# A nanobody against a PilT domain protein: design review

The surface this nanobody covered on the PilT protein domain protein of Virgisporangium ochraceum ran from an acidic helix, across a hydrophobic patch, to a strand near the C-terminus with backbone groups available for hydrogen bonding. All structures and binding effects described here were inferred by computation, and none was observed experimentally.

Target sequence: MSVLVLDTSAIVAFTQGSVDVGEPIAEVRDSGGTILVPVVCVVEAARTVDAAMLHLLTEHPACELVPLTGNEWPMAATTTLMLGRLDLATSLMAAASRGGFVLTGEPLAYGALGEDVVISLGA

Starting nanobody: QVQLVESGGGLVQAGGSLRLSCAASGRTSSTNAMGWFRQAPGKEREFVAAIDRIDDSTYYADSVKGRFTISRDNAKNTVYLQMNSLKPEDTAVYYCAAPKKYSRDIDRLEKYAYWGQGTQVTVSS

Modelled complex:
């Protein structure tokens, strides 16, 4: 089963109607896979995207919200130190935990930690 | 950027087998697809096989179905093409390729942005 994590940039692109996000989402759904949406990434997207648009995504039955739980703080802290951003850290953690990939519009922000895990929406 | 290196080509008798390998480095992990194409002398480059690493779906040109198998190493950015029951018509330079980003319809030449230098496969009659 396919697992695809939408990071902050992918969430923003989705709310803007991007075809580039829609196609991989459809592929995963058509294969019976799961779309993961990290809560920290939703919170970060809310800085620039209206909450009503985010609700359309987070309430979609194909999407699973992924919280940052209390016992995860050591890994989240370490990964954030390496990446400089908590939202990216939670995306990598969700993909690693579930054996999936991170869909992103900013693959370079993940550096070496994103190798073999990120799938780019575009240049 | 992205570097793709093919290996495993050579000379083989008709009916024989070869296994091609494509080693990928750099940001090749930022795309879902890797594919094999080939170009015979005087002909256009044509699709052979591709694999989508999200769900491990495989795609084959009709001319190679049942004879060629594409696969990947679970732990590495390496893709293989097992070529069985080779025919003189399979003689070509074989290229490994990858798109720049997520792509659908990965049997289409225009989806691919990064290319290896190619490995010669010659099938003698």

Residues are numbered sequentially along each chain, without an antibody numbering scheme. On the target, the helix presented E23, P24 and E27, the patch included F101 and I119, and the strand carried V118 to S120. In the starting model, the binder's CDR1 met the strand, CDR2 lay between the patch and E27, and CDR3 spanned helix and strand. A script chose the edits, all in the binder, and each variant was built on the best design so far, called the parent.

## Where CDR1 and CDR3 met the strand

The edits S30P and Y102F, written here as S30->P and Y102->F, were predicted to destabilize the complex. In the parent, S30 in CDR1 and Y102 in CDR3 both formed backbone hydrogen bonds with target S120. The tyrosine also lay against target E23, P24, E27 and I119 and hydrogen bonded to E27. Proline has no backbone NH and phenylalanine no hydroxyl, so either could have cost a bond, but the variant could not be placed reliably on the target.

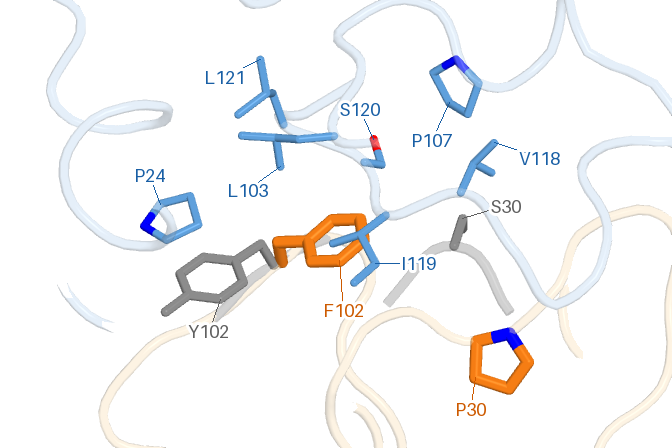
S30->P and Y102->F laid onto the parent's pose near target P24, V118, I119 and S120, with old side chains gray, new ones orange and target residues blue. Only one of the repeated predictions is pictured each time, with dashes for its possible hydrogen bonds; a bond that most other predictions lack is treated as absent in the text.

The variant with T31->N and Y102->A showed a large loss of predicted affinity. Binder T31, in CDR1, had only grazed target V118, whereas alanine removed the whole ring that bridged helix and strand. That made position 102 the likelier cause, although there was no dependable pose to check.

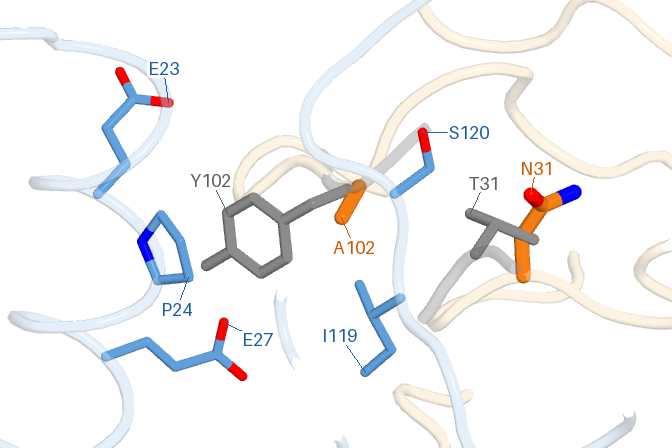
T31->N and Y102->A superimposed on the parent's pose, beside target E23, P24, E27, I119 and S120.

For S29->K with Y102->W, the prediction was sharply reduced binding. Binder S29 had made only glancing contact with target V118. Tryptophan kept position 102 aromatic, but with more bulk and a differently placed hydrogen bond donor. The model settled on no clear arrangement, leaving the effects of the larger ring and the new CDR1 charge unresolved.

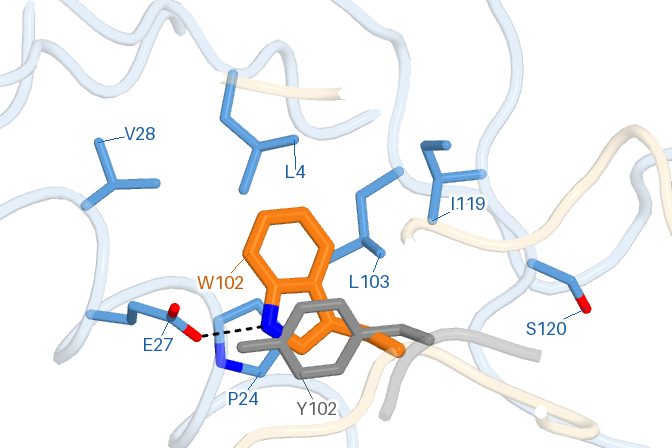
Y102->W among target L4, P24, E27, V28 and I119.

## CDR2, the hydrophobic patch and target E27

With I54->L and R104->K in place, predicted binding was stronger than for the parent, and this variant became the new parent. In CDR2, I54 had rested on target I119. Leucine kept that contact, reached target F101 and E27, and hydrogen bonded through its backbone to target S2. Branching farther from the backbone may have let it cover more of the patch. In CDR3, K104 leaned on target E23 as arginine had, so the contacts pointed toward the leucine, though the edits were not tested apart.

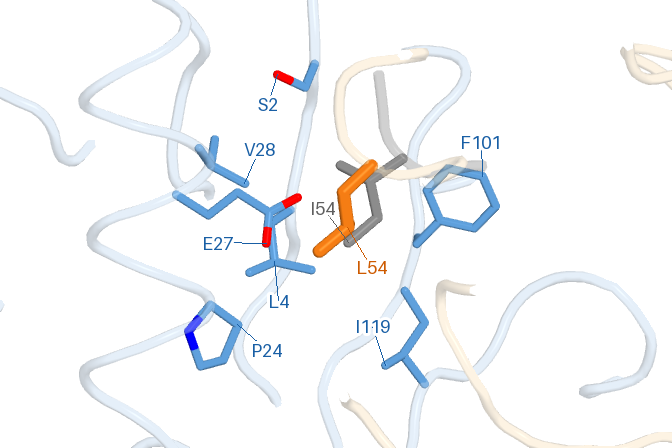
I54->L with target S2, E27, F101 and I119 around it.

Together, G26->Y and L54->Q strongly destabilized the modelled complex, and no trustworthy pose emerged. Glutamine put a polar amide where leucine had covered target F101 and I119, plausibly a poor trade on a nonpolar surface. In CDR1, G26 had scarcely reached target E115, but replacing a flexible glycine with tyrosine could also have disturbed that loop.

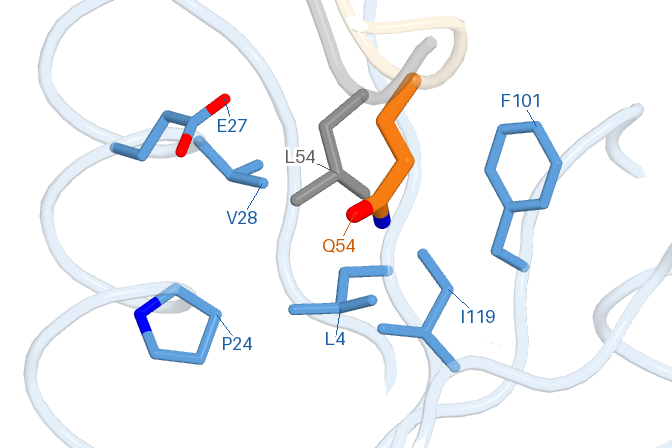
L54->Q laid onto the parent's pose near target L4, V28, F101 and I119.

The variant with T31->G and D52->K gained predicted affinity and took over as parent, keeping L54 and K104. Binder D52 had held a negative charge close to target E27. Lysine lay along that glutamate and formed a salt bridge with it, and turning repulsion into attraction was the most plausible source of the gain. Position 31 remained marginal, with glycine just brushing target I119, but an effect on loop shape could not be excluded.

Other contacts moved too. Binder T28 gained a hydrogen bond to the backbone of target D116, while binder N32 and Y102 settled against target I119 and E27, respectively. Binder R27 left target L108, and binder L54 gave up target S2 and E27.

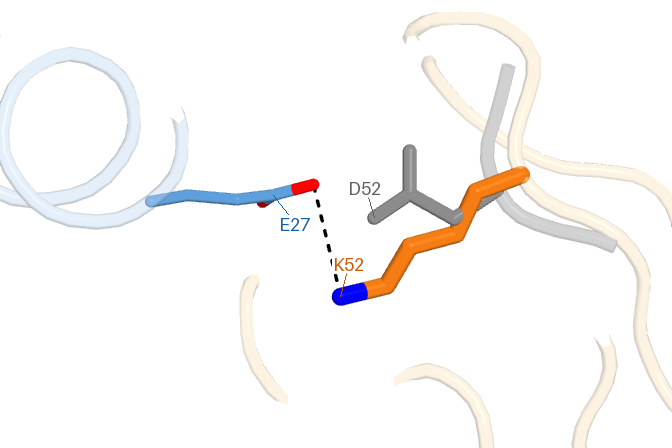
D52->K beside target E27.

K52->D with Y102->F was predicted to reduce binding. Aspartate replaced the salt bridge with the earlier like-charge pairing at target E27. Phenylalanine preserved the ring's packing and the backbone bond to target S120 but lost the hydrogen bond to E27. Both edits thus removed a polar interaction with the same glutamate, and binder N32 also came away from target I119.

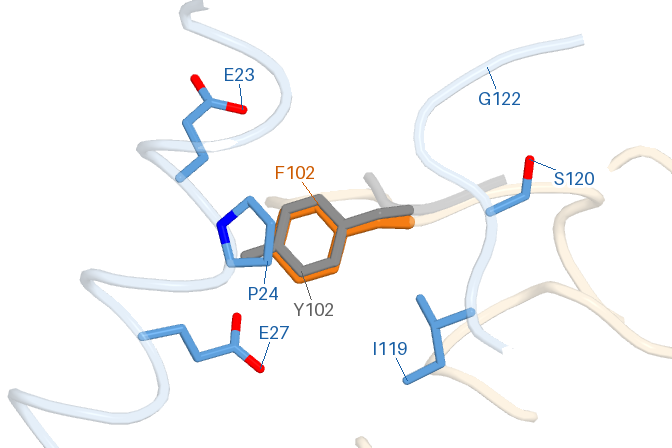
Y102->F with target E23, P24, E27, I119 and S120.

With K52->G and R53->K, computed binding was weaker than for the parent. Glycine made no lasting contact, so the salt bridge to target E27 disappeared. Binder R53 had lain on target F101 while hydrogen bonding to the backbone of D116 and V118. Lysine, lacking the broad guanidinium group, kept only the F101 contact. Either loss could have contributed, and renewed contacts from binder L54 to target S2 and E27 apparently did not compensate.

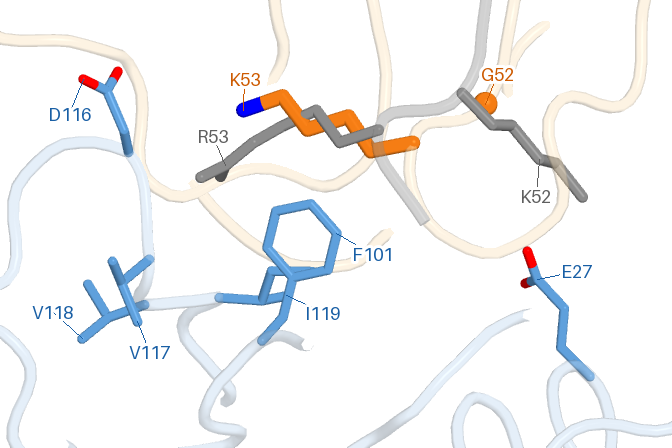
K52->G and R53->K near target E27, F101, D116 and V118.

## Between the helix and the strand

R53->L combined with Y102->P was predicted to destabilize the complex severely. Leucine could not reproduce the arginine's side-chain bonds to the target backbone. Proline removed both the aromatic ring and the backbone NH at a position that had paired with target S120. These were inferences from chemistry, since the variant had no reliable pose.

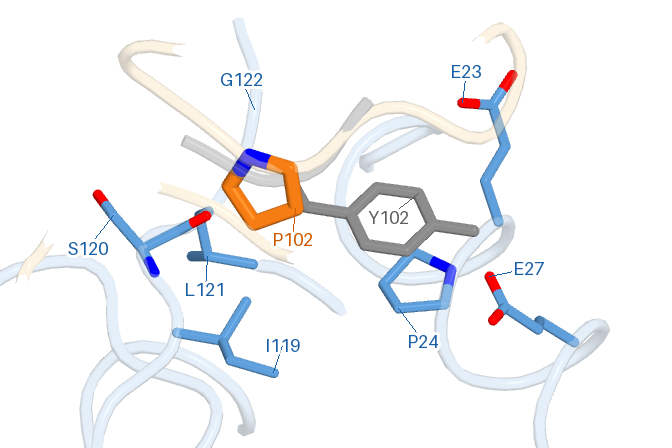
Y102->P overlaid on the parent's pose by target P24, E27, I119 and S120.

The variant carrying N32->L and Y102->K suffered a large loss in predicted affinity. Both original residues had touched target I119, and how their replacements sat remained uncertain. Lysine might seem suited to the acidic helix, but this position also faced nonpolar target P24 and I119, where a charged, flexible chain was probably a poor substitute for a ring.

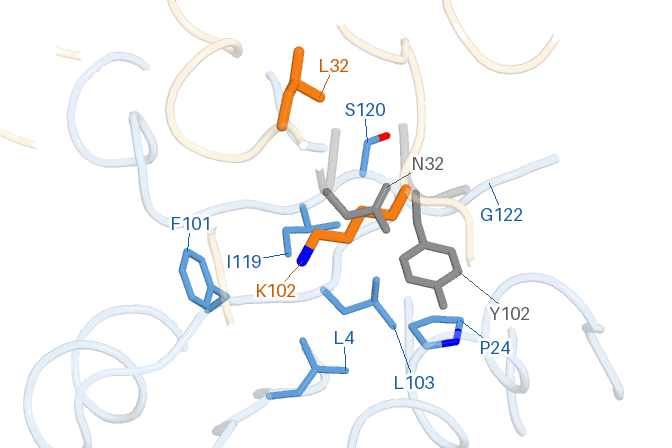
N32->L and Y102->K laid onto the parent's pose near target L4, P24, F101 and I119.

For Y102->F with K104->R, the prediction was greatly reduced binding. This time phenylalanine lost the backbone bond to target S120 and the contact with E23, as well as the hydrogen bond to E27. Arginine spread along the target helix to A26 and E27 and formed a salt bridge with D30. Binder K101 left target S120 and paired with D20, and binder T28 lost its bond to target D116. The binder seemed to have shifted toward the helix, with new salt bridges failing to replace its hold on the strand.

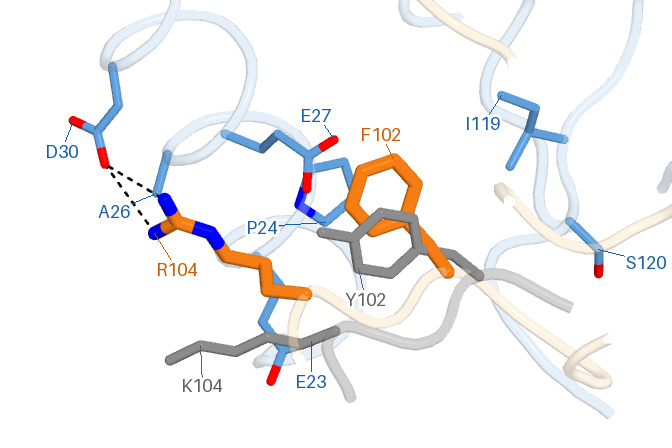
Y102->F and K104->R with target E23, A26, E27, D30 and S120.

With L54->V and Y102->W in place, modelled binding was weaker than for the parent. The shorter valine touched target S2 and F101 but no longer reached I119. Tryptophan kept the backbone bond to target S120 and added contact with L4, while losing E23 and the hydrogen bond to E27. Either change in fit could have explained the decline.

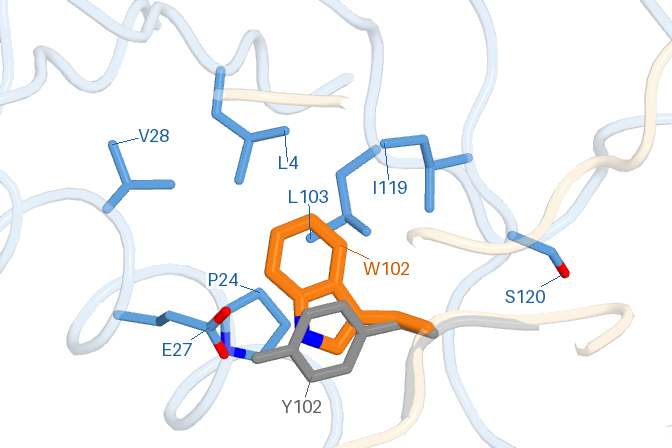
Y102->W surrounded by target L4, P24, E27, I119 and S120.

## The charged side chains and their neighbors

R53->I and K104->M together destabilized the predicted complex. Isoleucine lay on target F101 and I119 but offered no hydrogen bonds to the D116 and V118 backbone, and binder T28 lost its bond to D116 as well. Methionine touched target E23 and E27 without complementing their charge. Added packing apparently did not repay the loss of polar contacts and positive charge on this acidic surface.

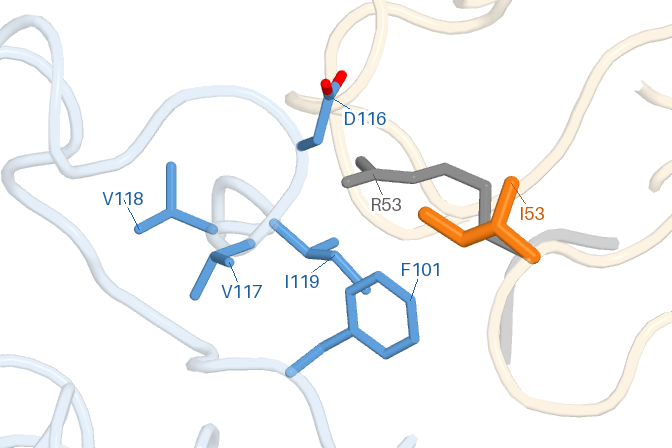
R53->I near target F101, D116, V118 and I119.

The G31->Y and K52->L variant showed a steep fall in predicted affinity and yielded no convincing pose. Leucine could not form the salt bridge to target E27, and tyrosine may have crowded the spot where glycine had skimmed target I119. Their shares of the loss could not be separated.

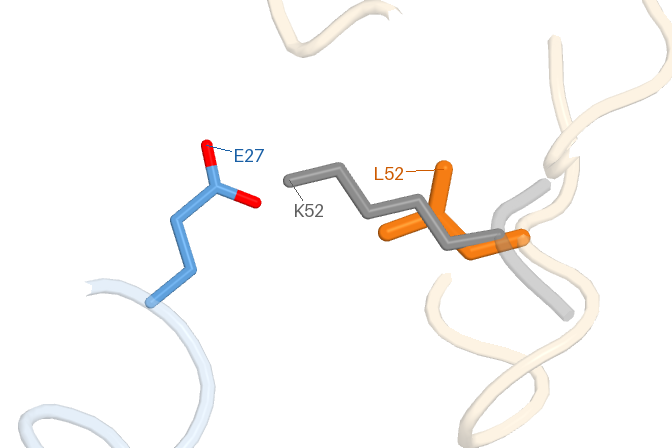
K52->L next to target E27.

N32->Q with D55->T was predicted to reduce binding heavily. Locally, both edits looked harmless: glutamine still met target I119, and threonine, in CDR2, touched target E27 without the aspartate's repulsion. However, hydrogen bonds from binder T28, S30 and R53 to the backbone of target D116, S120 and V118, respectively, were lost. A loosened hold on the strand may have outweighed the gains, which included a salt bridge from binder K101 to target D20. The contacts did not reveal which edit caused the shift.

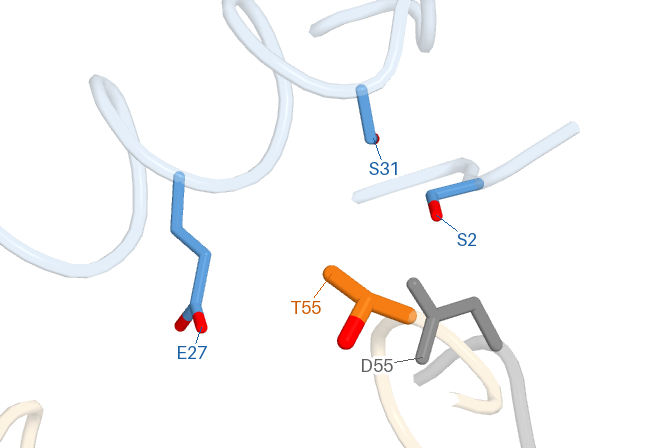
D55->T with target S2, E27 and S31.

With D55->S and Y102->K, expected binding was far weaker than for the parent. Serine removed a negative charge near target E27, but lysine again took away the ring between helix and strand. That loss probably dominated, although the binder could not be positioned with confidence.

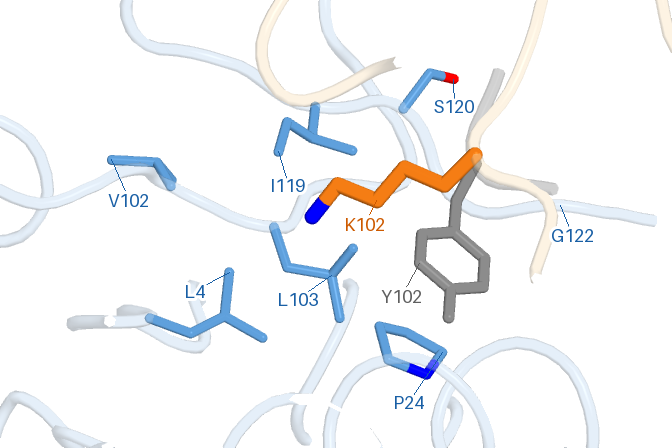
Y102->K superimposed on the parent's pose near target L4, P24, I119 and S120.

## Packing beside the C-terminal strand

L54->I paired with Y102->W destabilized the computed complex. Isoleucine touched target S2, L4 and F101 but missed I119. Tryptophan again exchanged target E23 for L4, yet here it kept both the hydrogen bond to E27 and the backbone bond to S120. Preserving those bonds was therefore not enough, which suggested that side-chain shape mattered at one or both positions.

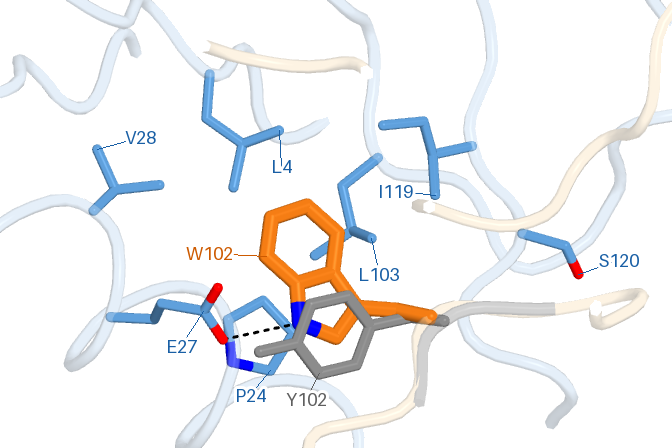
Y102->W alongside target L4, P24, E27, I119 and S120.

The variant with S30->R and R53->F was about level with the parent in predicted affinity and was not carried forward. R30 kept the backbone bond to target S120 and added packing against target P107 and V118. F53 stayed on target F101 without the arginine's hydrogen bonds. Binder T28 switched its bonding from target D116 to E115, and binder Y102 lost contact with target I119. Gains in CDR1 may have offset losses elsewhere, or an aromatic ring may have served adequately at position 53.

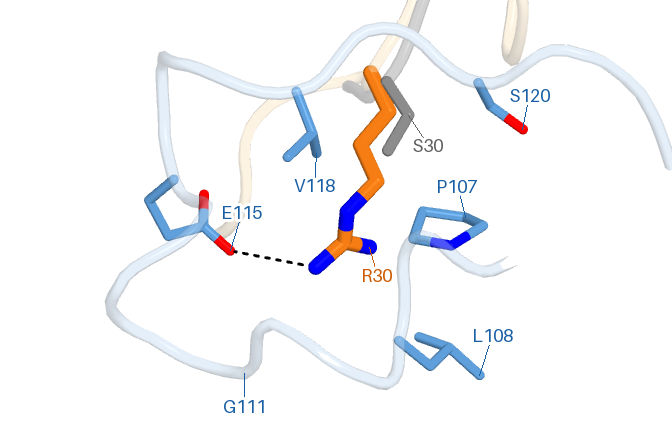
S30->R near target P107, E115, V118 and S120.

## The interface as a whole

The best design carried T31->G, D52->K, I54->L and R104->K. Its predicted binding was far better than that of the starting nanobody, and its interface was modelled with moderate confidence.

Final nanobody: QVQLVESGGGLVQAGGSLRLSCAASGRTSSGNAMGWFRQAPGKEREFVAAIKRLDDSTYYADSVKGRFTISRDNAKNTVYLQMNSLKPEDTAVYYCAAPKKYSKDIDRLEKYAYWGQGTQVTVSS

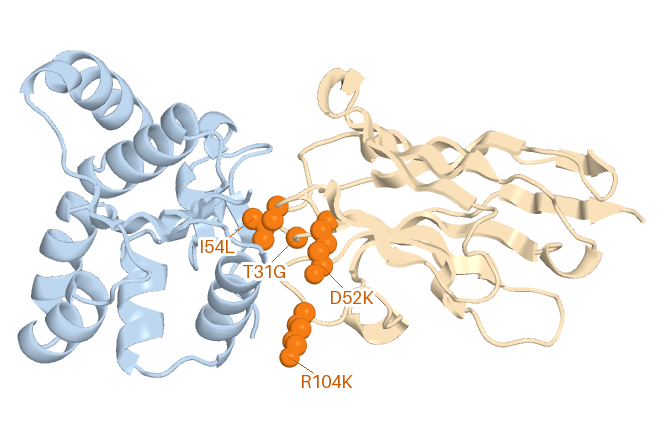
The whole final complex, with the target pale blue, the binder pale orange and side chains that differ from the start shown as orange spheres.

Because every variant combined edits, the preferences of individual positions remained inferences. The predictions favored a binder that held the target's strand through backbone hydrogen bonds, from binder S30 and Y102 to target S120 and from binder T28 and R53 to the stretch from target D116 to V118. Binder N32 and K101 added packing along this edge. Tyrosine was the favored residue at 102, where its ring joined helix to strand and its hydroxyl could reach target E27. Every variant that replaced it fared worse, even with another aromatic residue.

In CDR2, the predictions favored lysine at 52 opposite target E27, leucine at 54 over target F101 and I119, and arginine at 53, with phenylalanine tolerated there alongside R30. Lysine at 104 suited the helix near target E23. They argued against an acidic or uncharged residue at 52 and a polar or beta-branched one at 54, and especially against gaining salt bridges on the helix side at the expense of hydrogen bonds to the strand.